# Tuning a nanobody against a SnoaL-like protein

The target is a SnoaL-like domain-containing protein from Pseudomonadota.

Target sequence: MTANFTGPLEDRVAIREVIETYADAVNRFDEELWASLWVEDSHWDLSHYPELGIVNGKRAIVDLWRSAMPAYPQLSFMVTIGAIRVDGDAAEARAYISEVYAEPGTERDKRARACYNDRLVRRDGRWFLQSRVFNIIHQT

Starting nanobody sequence: QLQLVESGGGLVQAGGSMRLSCAASGTFNIDEMGWHRQAPGKQRELVAKINDDGIYYDDSVKGRFTISRDNTKNTVYLQMNSLKVEDTAVYYCAANPNKDARLYYWGQGTQVTVSS

Folding the sequences together gives this model.
Amino acid sequence: MTANFTGPLEDRVAIREVIETYADAVNRFDEELWASLWVEDSHWDLSHYPELGIVNGKRAIVDLWRSAMPAYPQLSFMVTIGAIRVDGDAAEARAYISEVYAEPGTERDKRARACYNDRLVRRDGRWFLQSRVFNIIHQT
Amino acid sequence: QLQLVESGGGLVQAGGSMRLSCAASGTFNIDEMGWHRQAPGKQRELVAKINDDGIYYDDSVKGRFTISRDNTKNTVYLQMNSLKVEDTAVYYCAANPNKDARLYYWGQGTQVTVSS
């Protein structure tokens, strides 16, 4: 039986804070903070939606995020971390996402539940997202 | 990546007409396209949108503005008639390739100025 949380405590706490900072940056629409969490050679895998695919490289990832965010000024992005497994300067994590939002032109709240499967790397004493793989669990 | 190129805009006298166009790059299907506007000192607001469920217009433009779409070219148009000074704003094309993904793409914006 593989434990959900393995590796040094300090690394697990730091990784938890990266993932929680991601959520905070989304909720506050803080582009600079959100961008700071990604390494240059990173991948945002949104291929659950064929139109989006895999977005490669920090520049492209941040450009897409910046373009998308004005449509949802009241988005709520909540995270619960399910697993963090550290192996040296690499780590994997699983994070569950709950989003509440309204589409432009409506007042009805919509909901999405999703999961991110992450790979993280430690560079210069800090942990960064190297890849996030998005999968929807349920969406109204 | 999806990119949007707006055209049209400029200066027009009140009561006049103007047509905006916006072409999306790429060949994949786009669920929803539309127009938003931002007047000085105000937040960006939805003007009109079109998707498979139908067409939406903000109350302030109903009867004066018409949105239409050419799906073969991924192009959306906004015909603006009976323009008023309060229609002065930067108009942004918006596209949502998949509404469930909640990722809107925006054009650079085009200025529409209505003089009295």

All structures and binding changes described here come from a predictive model, and none has been measured in the lab.

## 1. Y56E+A101S

Y56E+A101S far outperforms the starting design in silico and becomes the baseline for further mutations. In the binder's CDR2, Tyr56 rests against target Gly105, whereas Glu56 forms a salt bridge with target Arg108. In CDR3, Ser101 keeps alanine's contact with target Tyr49, and its hydroxyl adds a hydrogen bond to target Glu51. Binder Leu46 also gains a backbone hydrogen bond with target Gly105. Both mutations supply complementary polar groups, so either could drive the gain.

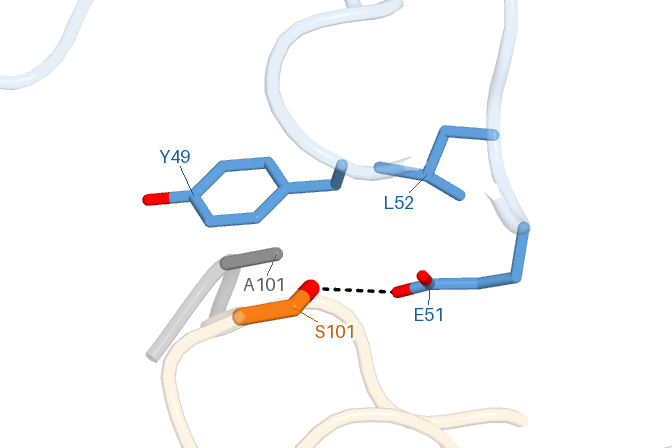
A101S beside target Tyr49, Glu51 and Leu52, with the old side chain gray, the new one orange and target residues blue. Only one of the repeated predictions is pictured each time, with dashes for its possible hydrogen bonds; the description keeps to bonds found in a majority of the models.

## 2. D100M+Y105L

D100M+Y105L is predicted to impair binding and is not kept. Met100 preserves the hydrogen bond to target Gln139 and adds one to target Tyr49, both through its backbone. Position 105 trades a glancing contact with target Leu52 for another with Ser67. Binder Ser101 loses its bond to target Glu51, which may contribute, although the contacts give no clear cause.

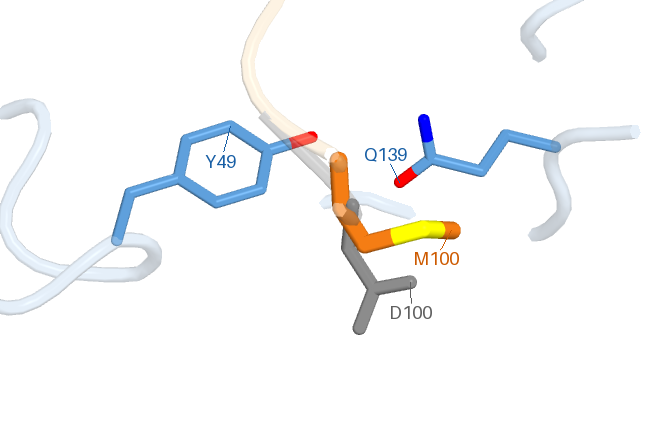
D100M with target Tyr49 and Gln139.

## 3. E56Y+L103F

The calculation strongly disfavors E56Y+L103F, so the baseline stands. Phe103 retains leucine's hydrophobic partners, target Leu52, Leu64 and Ala68, and also reaches target Trp44 and Leu46. Restoring Tyr56, however, removes the salt bridge to target Arg108, and the binder's backbone bond to target Gly105 disappears. These losses plausibly outweigh the added packing, but phenylalanine's own effect cannot be separated.

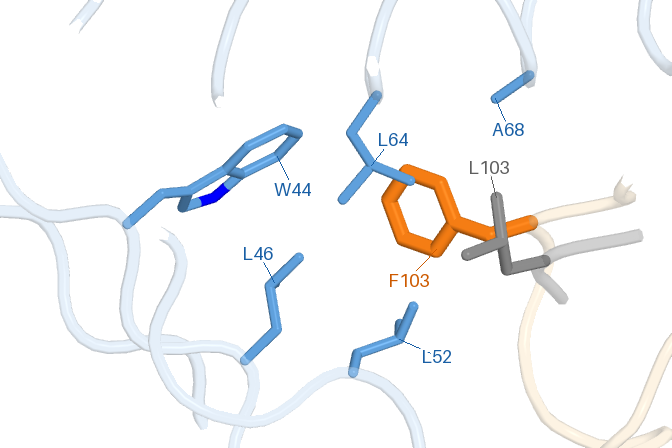
L103F among target Trp44, Leu46, Leu52, Leu64 and Ala68.

## 4. E56Q+S101I

By the model, E56Q+S101I is much less likely to bind, and it is dropped. Neutral Gln56 bonds to the backbone of target Gly105 instead of pairing with Arg108. Ile101 lies against target Tyr49 and Leu52 but has no hydroxyl to offer Glu51. The replacement contacts appear to be poor compensation for the two polar links given up.

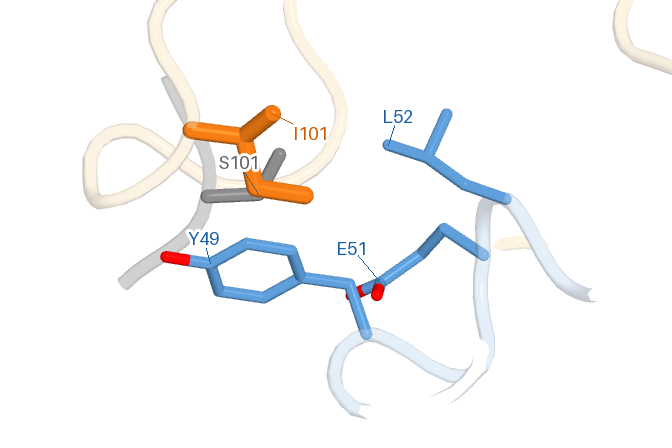
S101I near target Tyr49, Glu51 and Leu52.

## 5. R102K

R102K underperforms the baseline in silico, so arginine stays. Lys102 preserves the salt bridge to target Glu99, the backbone hydrogen bond to Tyr72 and the packing against Tyr101. Next door, binder Ser101 loses its bond to target Glu51. Positive charge alone seems insufficient here, and arginine's broad, flat end may sit better among the target's aromatic rings.

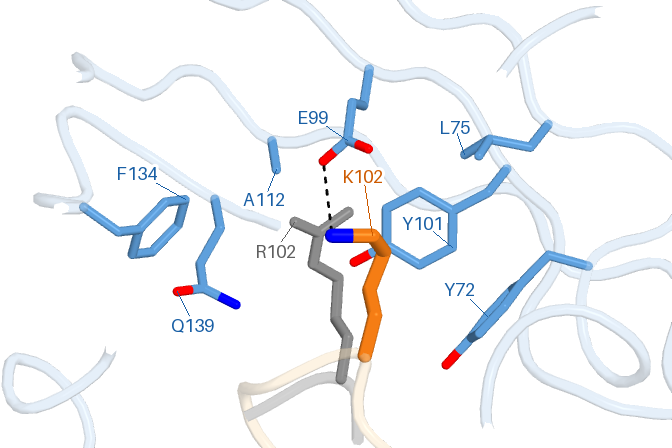
R102K with neighbors including target Tyr72, Glu99 and Tyr101.

## 6. E56R

E56R is predicted to impair binding severely and is rejected. The model cannot place this variant with confidence, so there are no new contacts to read. Glu56 pairs with target Arg108 in the baseline, and reversing its charge probably turns that attraction into repulsion. As a lone mutation, this shows that position 56 matters in its own right.

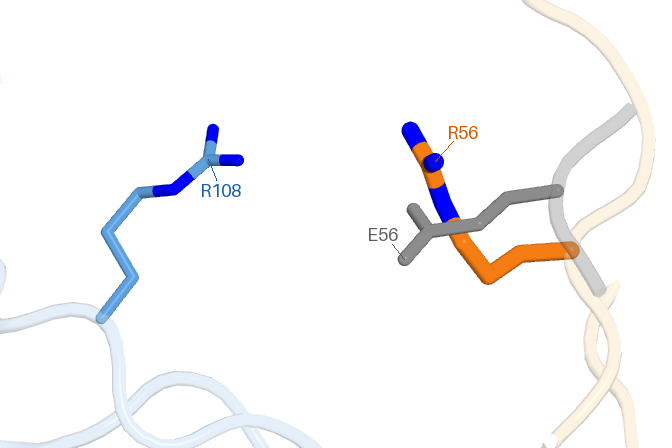
E56R and target Arg108.

## 7. N98Y+L103N

N98Y+L103N is heavily disfavored by the calculation and goes no further. No reliable complex emerges. In the baseline, binder Asn98 hydrogen-bonds to target Glu51, while Leu103 sits against target Leu52, Leu64 and Ala68. A bulky ring may disrupt the first interaction, and a small amide may suit the greasy patch poorly.

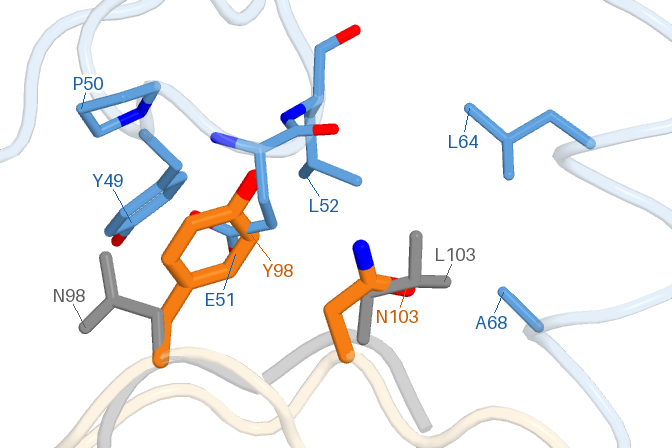
N98Y+L103N laid onto the baseline pose, near target Glu51, Leu52, Leu64 and Ala68.

## 8. S101V+R102Y

With S101V+R102Y, the model rates binding far less likely, and the baseline holds. The variant's placement is uncertain. Val101 lacks the hydroxyl that bonds to target Glu51, and Tyr102 lacks the charge that pairs with target Glu99. Either change, or the altered shape of both side chains, could be responsible.

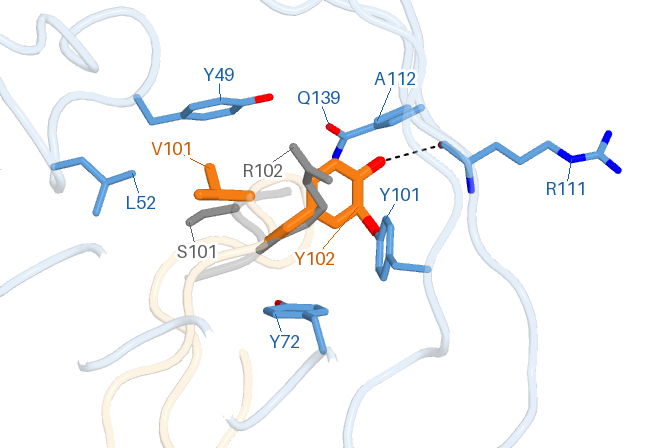
S101V+R102Y with target Tyr49, Leu52, Tyr72 and Tyr101 among the surrounding residues.

## 9. S101Y+R102Q

S101Y+R102Q also underperforms by a wide margin in silico and is discarded. Again the model finds no dependable binding arrangement. Tyr101 puts a large ring where a small serine meets target Tyr49, which may cause crowding, while neutral Gln102 cannot form a salt bridge with target Glu99.

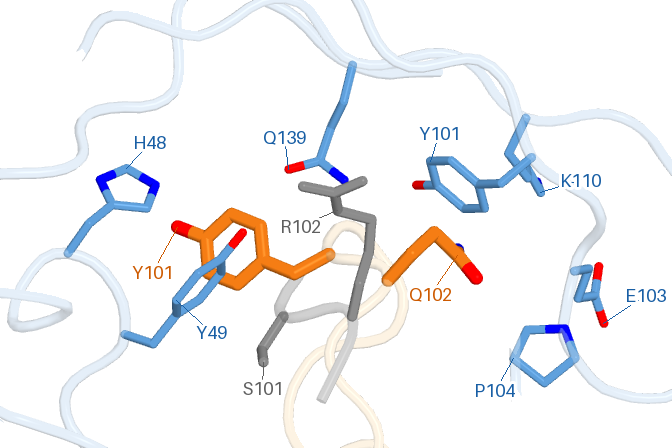
S101Y+R102Q near target His48, Tyr49, Tyr101 and Gln139.

## 10. R102F

R102F leaves predicted binding about unchanged, and the baseline keeps Arg102. Phe102 gives up the salt bridge to target Glu99 but retains the backbone bond to Tyr72, and its ring meets target Leu46, Tyr49, Leu52, Ala68 and Tyr72. Hydrophobic packing apparently makes up for the missing ion pair, so charge is not essential at this position.

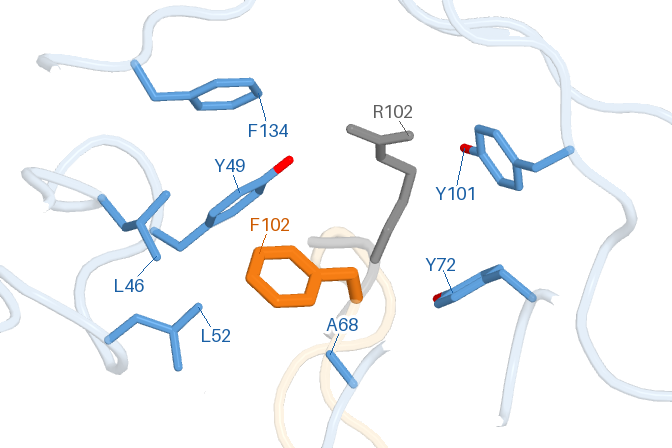
R102F among target Leu46, Tyr49, Leu52, Ala68 and Tyr72.

## 11. Y104A

The calculation sharply disfavors Y104A, so tyrosine is retained. Binder Tyr104 lies against target Pro104, a common pairing of an aromatic ring with proline. Ala104 only grazes target Leu64, Ser67 and Ala68, and binder Ser101 loses its bond to target Glu51. The ring probably provides both direct packing and support for the shape of CDR3.

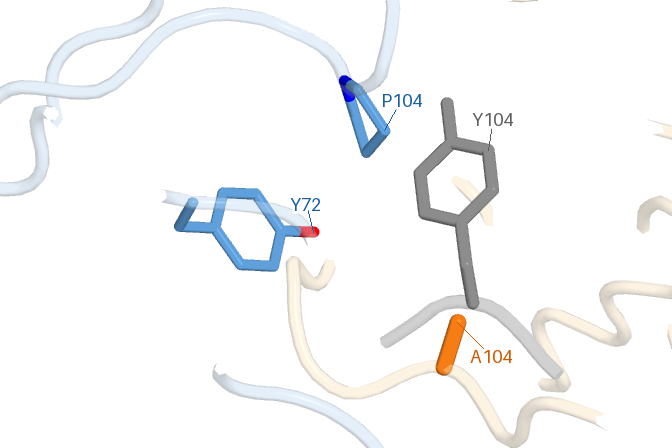
Y104A with target Tyr72 and Pro104.

## 12. K49Q+Y105I

K49Q+Y105I is predicted to impair binding greatly and is set aside. Binder Lys49 sits near the like charge of target Arg108, and Tyr105 merely brushes target Leu52. Neither replacement holds a consistent target contact, and the bond from binder Ser101 to target Glu51 is lost. These modest changes do not explain so large a drop.

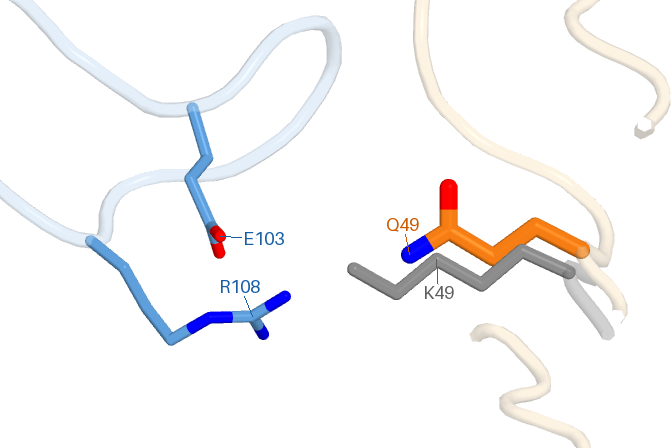
K49Q with target Glu103 and Arg108.

## 13. N96L+P97L

N96L+P97L is more likely to bind, by the model, and becomes the new baseline. Where Pro97 scarcely reaches target Glu51, Leu97 settles against both Glu51 and Leu52. Position 96 has no stable target contact before or after, though it could influence the loop indirectly. Binder Tyr104 gains a backbone bond to target Ser67. Better packing or a reshaped CDR3 may explain the gain, which comes despite Ser101 losing its bond to target Glu51.

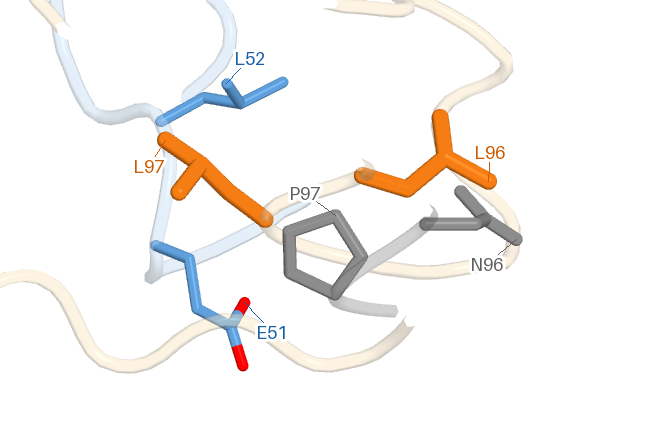
N96L+P97L beside target Glu51 and Leu52.

## 14. N98E+D100P

N98E+D100P badly underperforms the new baseline in silico and is not adopted. Its docking is too uncertain to interpret. Binder Asn98 hydrogen-bonds to target Glu51, which a glutamate would likely repel. Asp100 uses its backbone to bond with target Tyr49 and Gln139, and proline, rigid and lacking an amide hydrogen, could disturb that geometry.

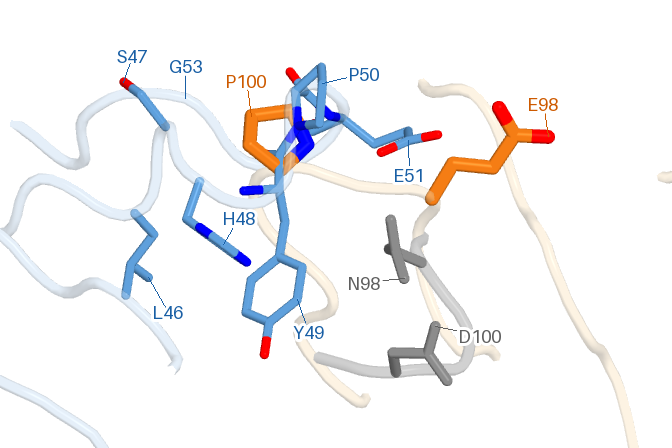
N98E+D100P superimposed on the baseline pose, near target Tyr49, Pro50 and Glu51.

## 15. L103E+Y104F

L103E+Y104F is strongly disfavored by the calculation, leaving the baseline intact. The model offers no trustworthy pose. Glu103 would bring a charge to the site where leucine touches target Leu46, Leu64 and Ala68, probably at a high desolvation cost. Phe104 removes only a hydroxyl, but its share of the loss is unknown.

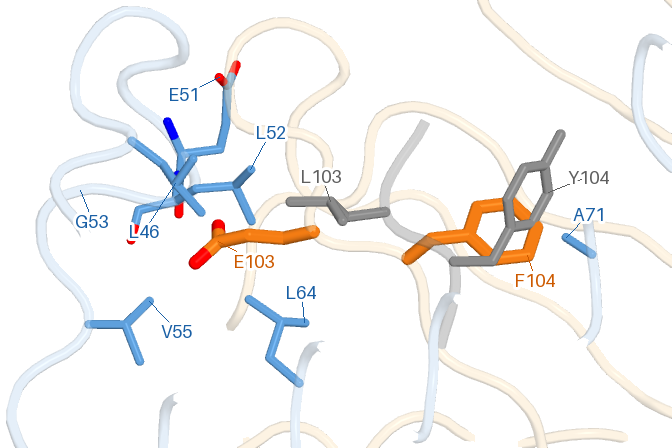
L103E+Y104F laid onto the baseline pose, near target Leu46, Leu52, Leu64 and Ala71.

## 16. S101L

S101L makes binding far less likely, by the model, so serine stays. The complex can no longer be predicted confidently. In this baseline, Ser101 touches target Tyr49 without bonding to Glu51, so a lost hydrogen bond is an unlikely explanation. Leucine is more probably too bulky, consistent with the earlier variants carrying isoleucine, valine or tyrosine here.

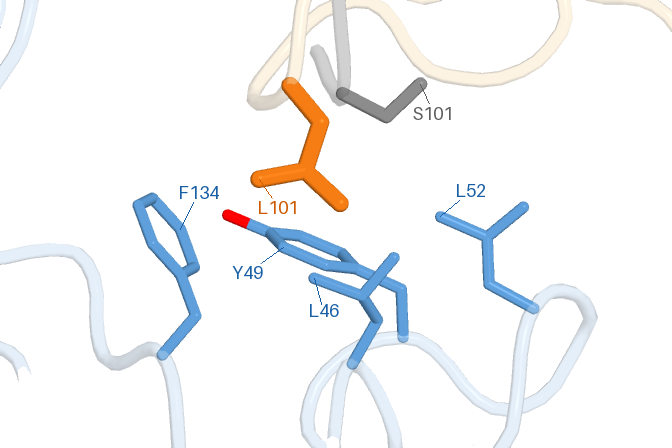
S101L among target Leu46, Tyr49, Leu52 and Phe134.

## 17. F28I+D100P

F28I+D100P is predicted to impair binding markedly, and neither mutation is kept. No convincing placement is found. Binder Phe28, in CDR1, has no persistent target contact in the baseline, while Asp100 makes backbone bonds to target Tyr49 and Gln139. Suspicion again falls on proline, although it has not been tested alone.

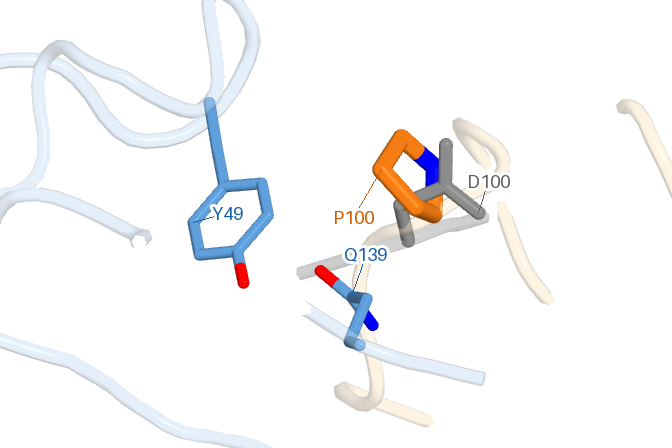
D100P beside target Tyr49 and Gln139.

## 18. L103Y

The calculation favors L103Y over the baseline, and it is carried forward. Tyr103 keeps leucine's contacts with target Leu64 and Ala68, exchanges target Leu46 for Leu52, and both touches and hydrogen-bonds to target Ser67. Binder Ser101 regains its bond to target Glu51, while Tyr104 loses its backbone bond to Ser67. Tyrosine seems to suit this patch by covering the nonpolar surface while offering a hydroxyl to its polar edge.

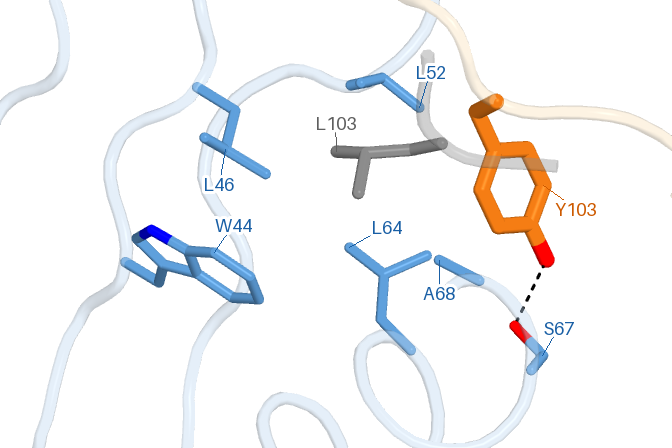
L103Y among target Leu52, Leu64, Ser67 and Ala68.

## What the target wants from a binder

The best design carries Y56E+N96L+P97L+A101S+L103Y. It far outperforms the start in silico, and its interface is predicted with confidence.

Final sequence: QLQLVESGGGLVQAGGSMRLSCAASGTFNIDEMGWHRQAPGKQRELVAKINDDGIEYDDSVKGRFTISRDNTKNTVYLQMNSLKVEDTAVYYCAALLNKDSRYYYWGQGTQVTVSS

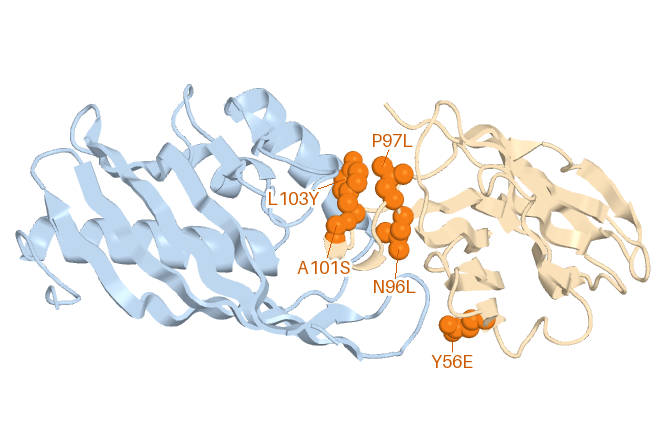
The whole final complex, with the target pale blue, the binder pale orange and side chains that differ from the start as orange spheres.

The predictions favor an interface carried mainly by CDR3. They prefer a small serine at binder position 101, beside target Tyr49 and Glu51, and tyrosine at 103, against target Leu52, Leu64, Ser67 and Ala68. Binder Tyr104 supplies a ring against target Pro104. Position 102 accepts either arginine, pairing with target Glu99, or phenylalanine, relying on packing. Leucines at 96 and 97 are favored as a pair. Outside CDR3, the model prefers glutamate at 56, opposite target Arg108, while framework His36 and Leu46 hold the target loop from Pro104 to Thr106.

The predictions argue against arginine at binder position 56, bulk at 101, lysine at 102 and removing the ring at 104. Proline at 100, asparagine or glutamate at 103, and replacing Lys49 and Tyr105 together also look unfavorable, though that evidence comes only from paired mutations.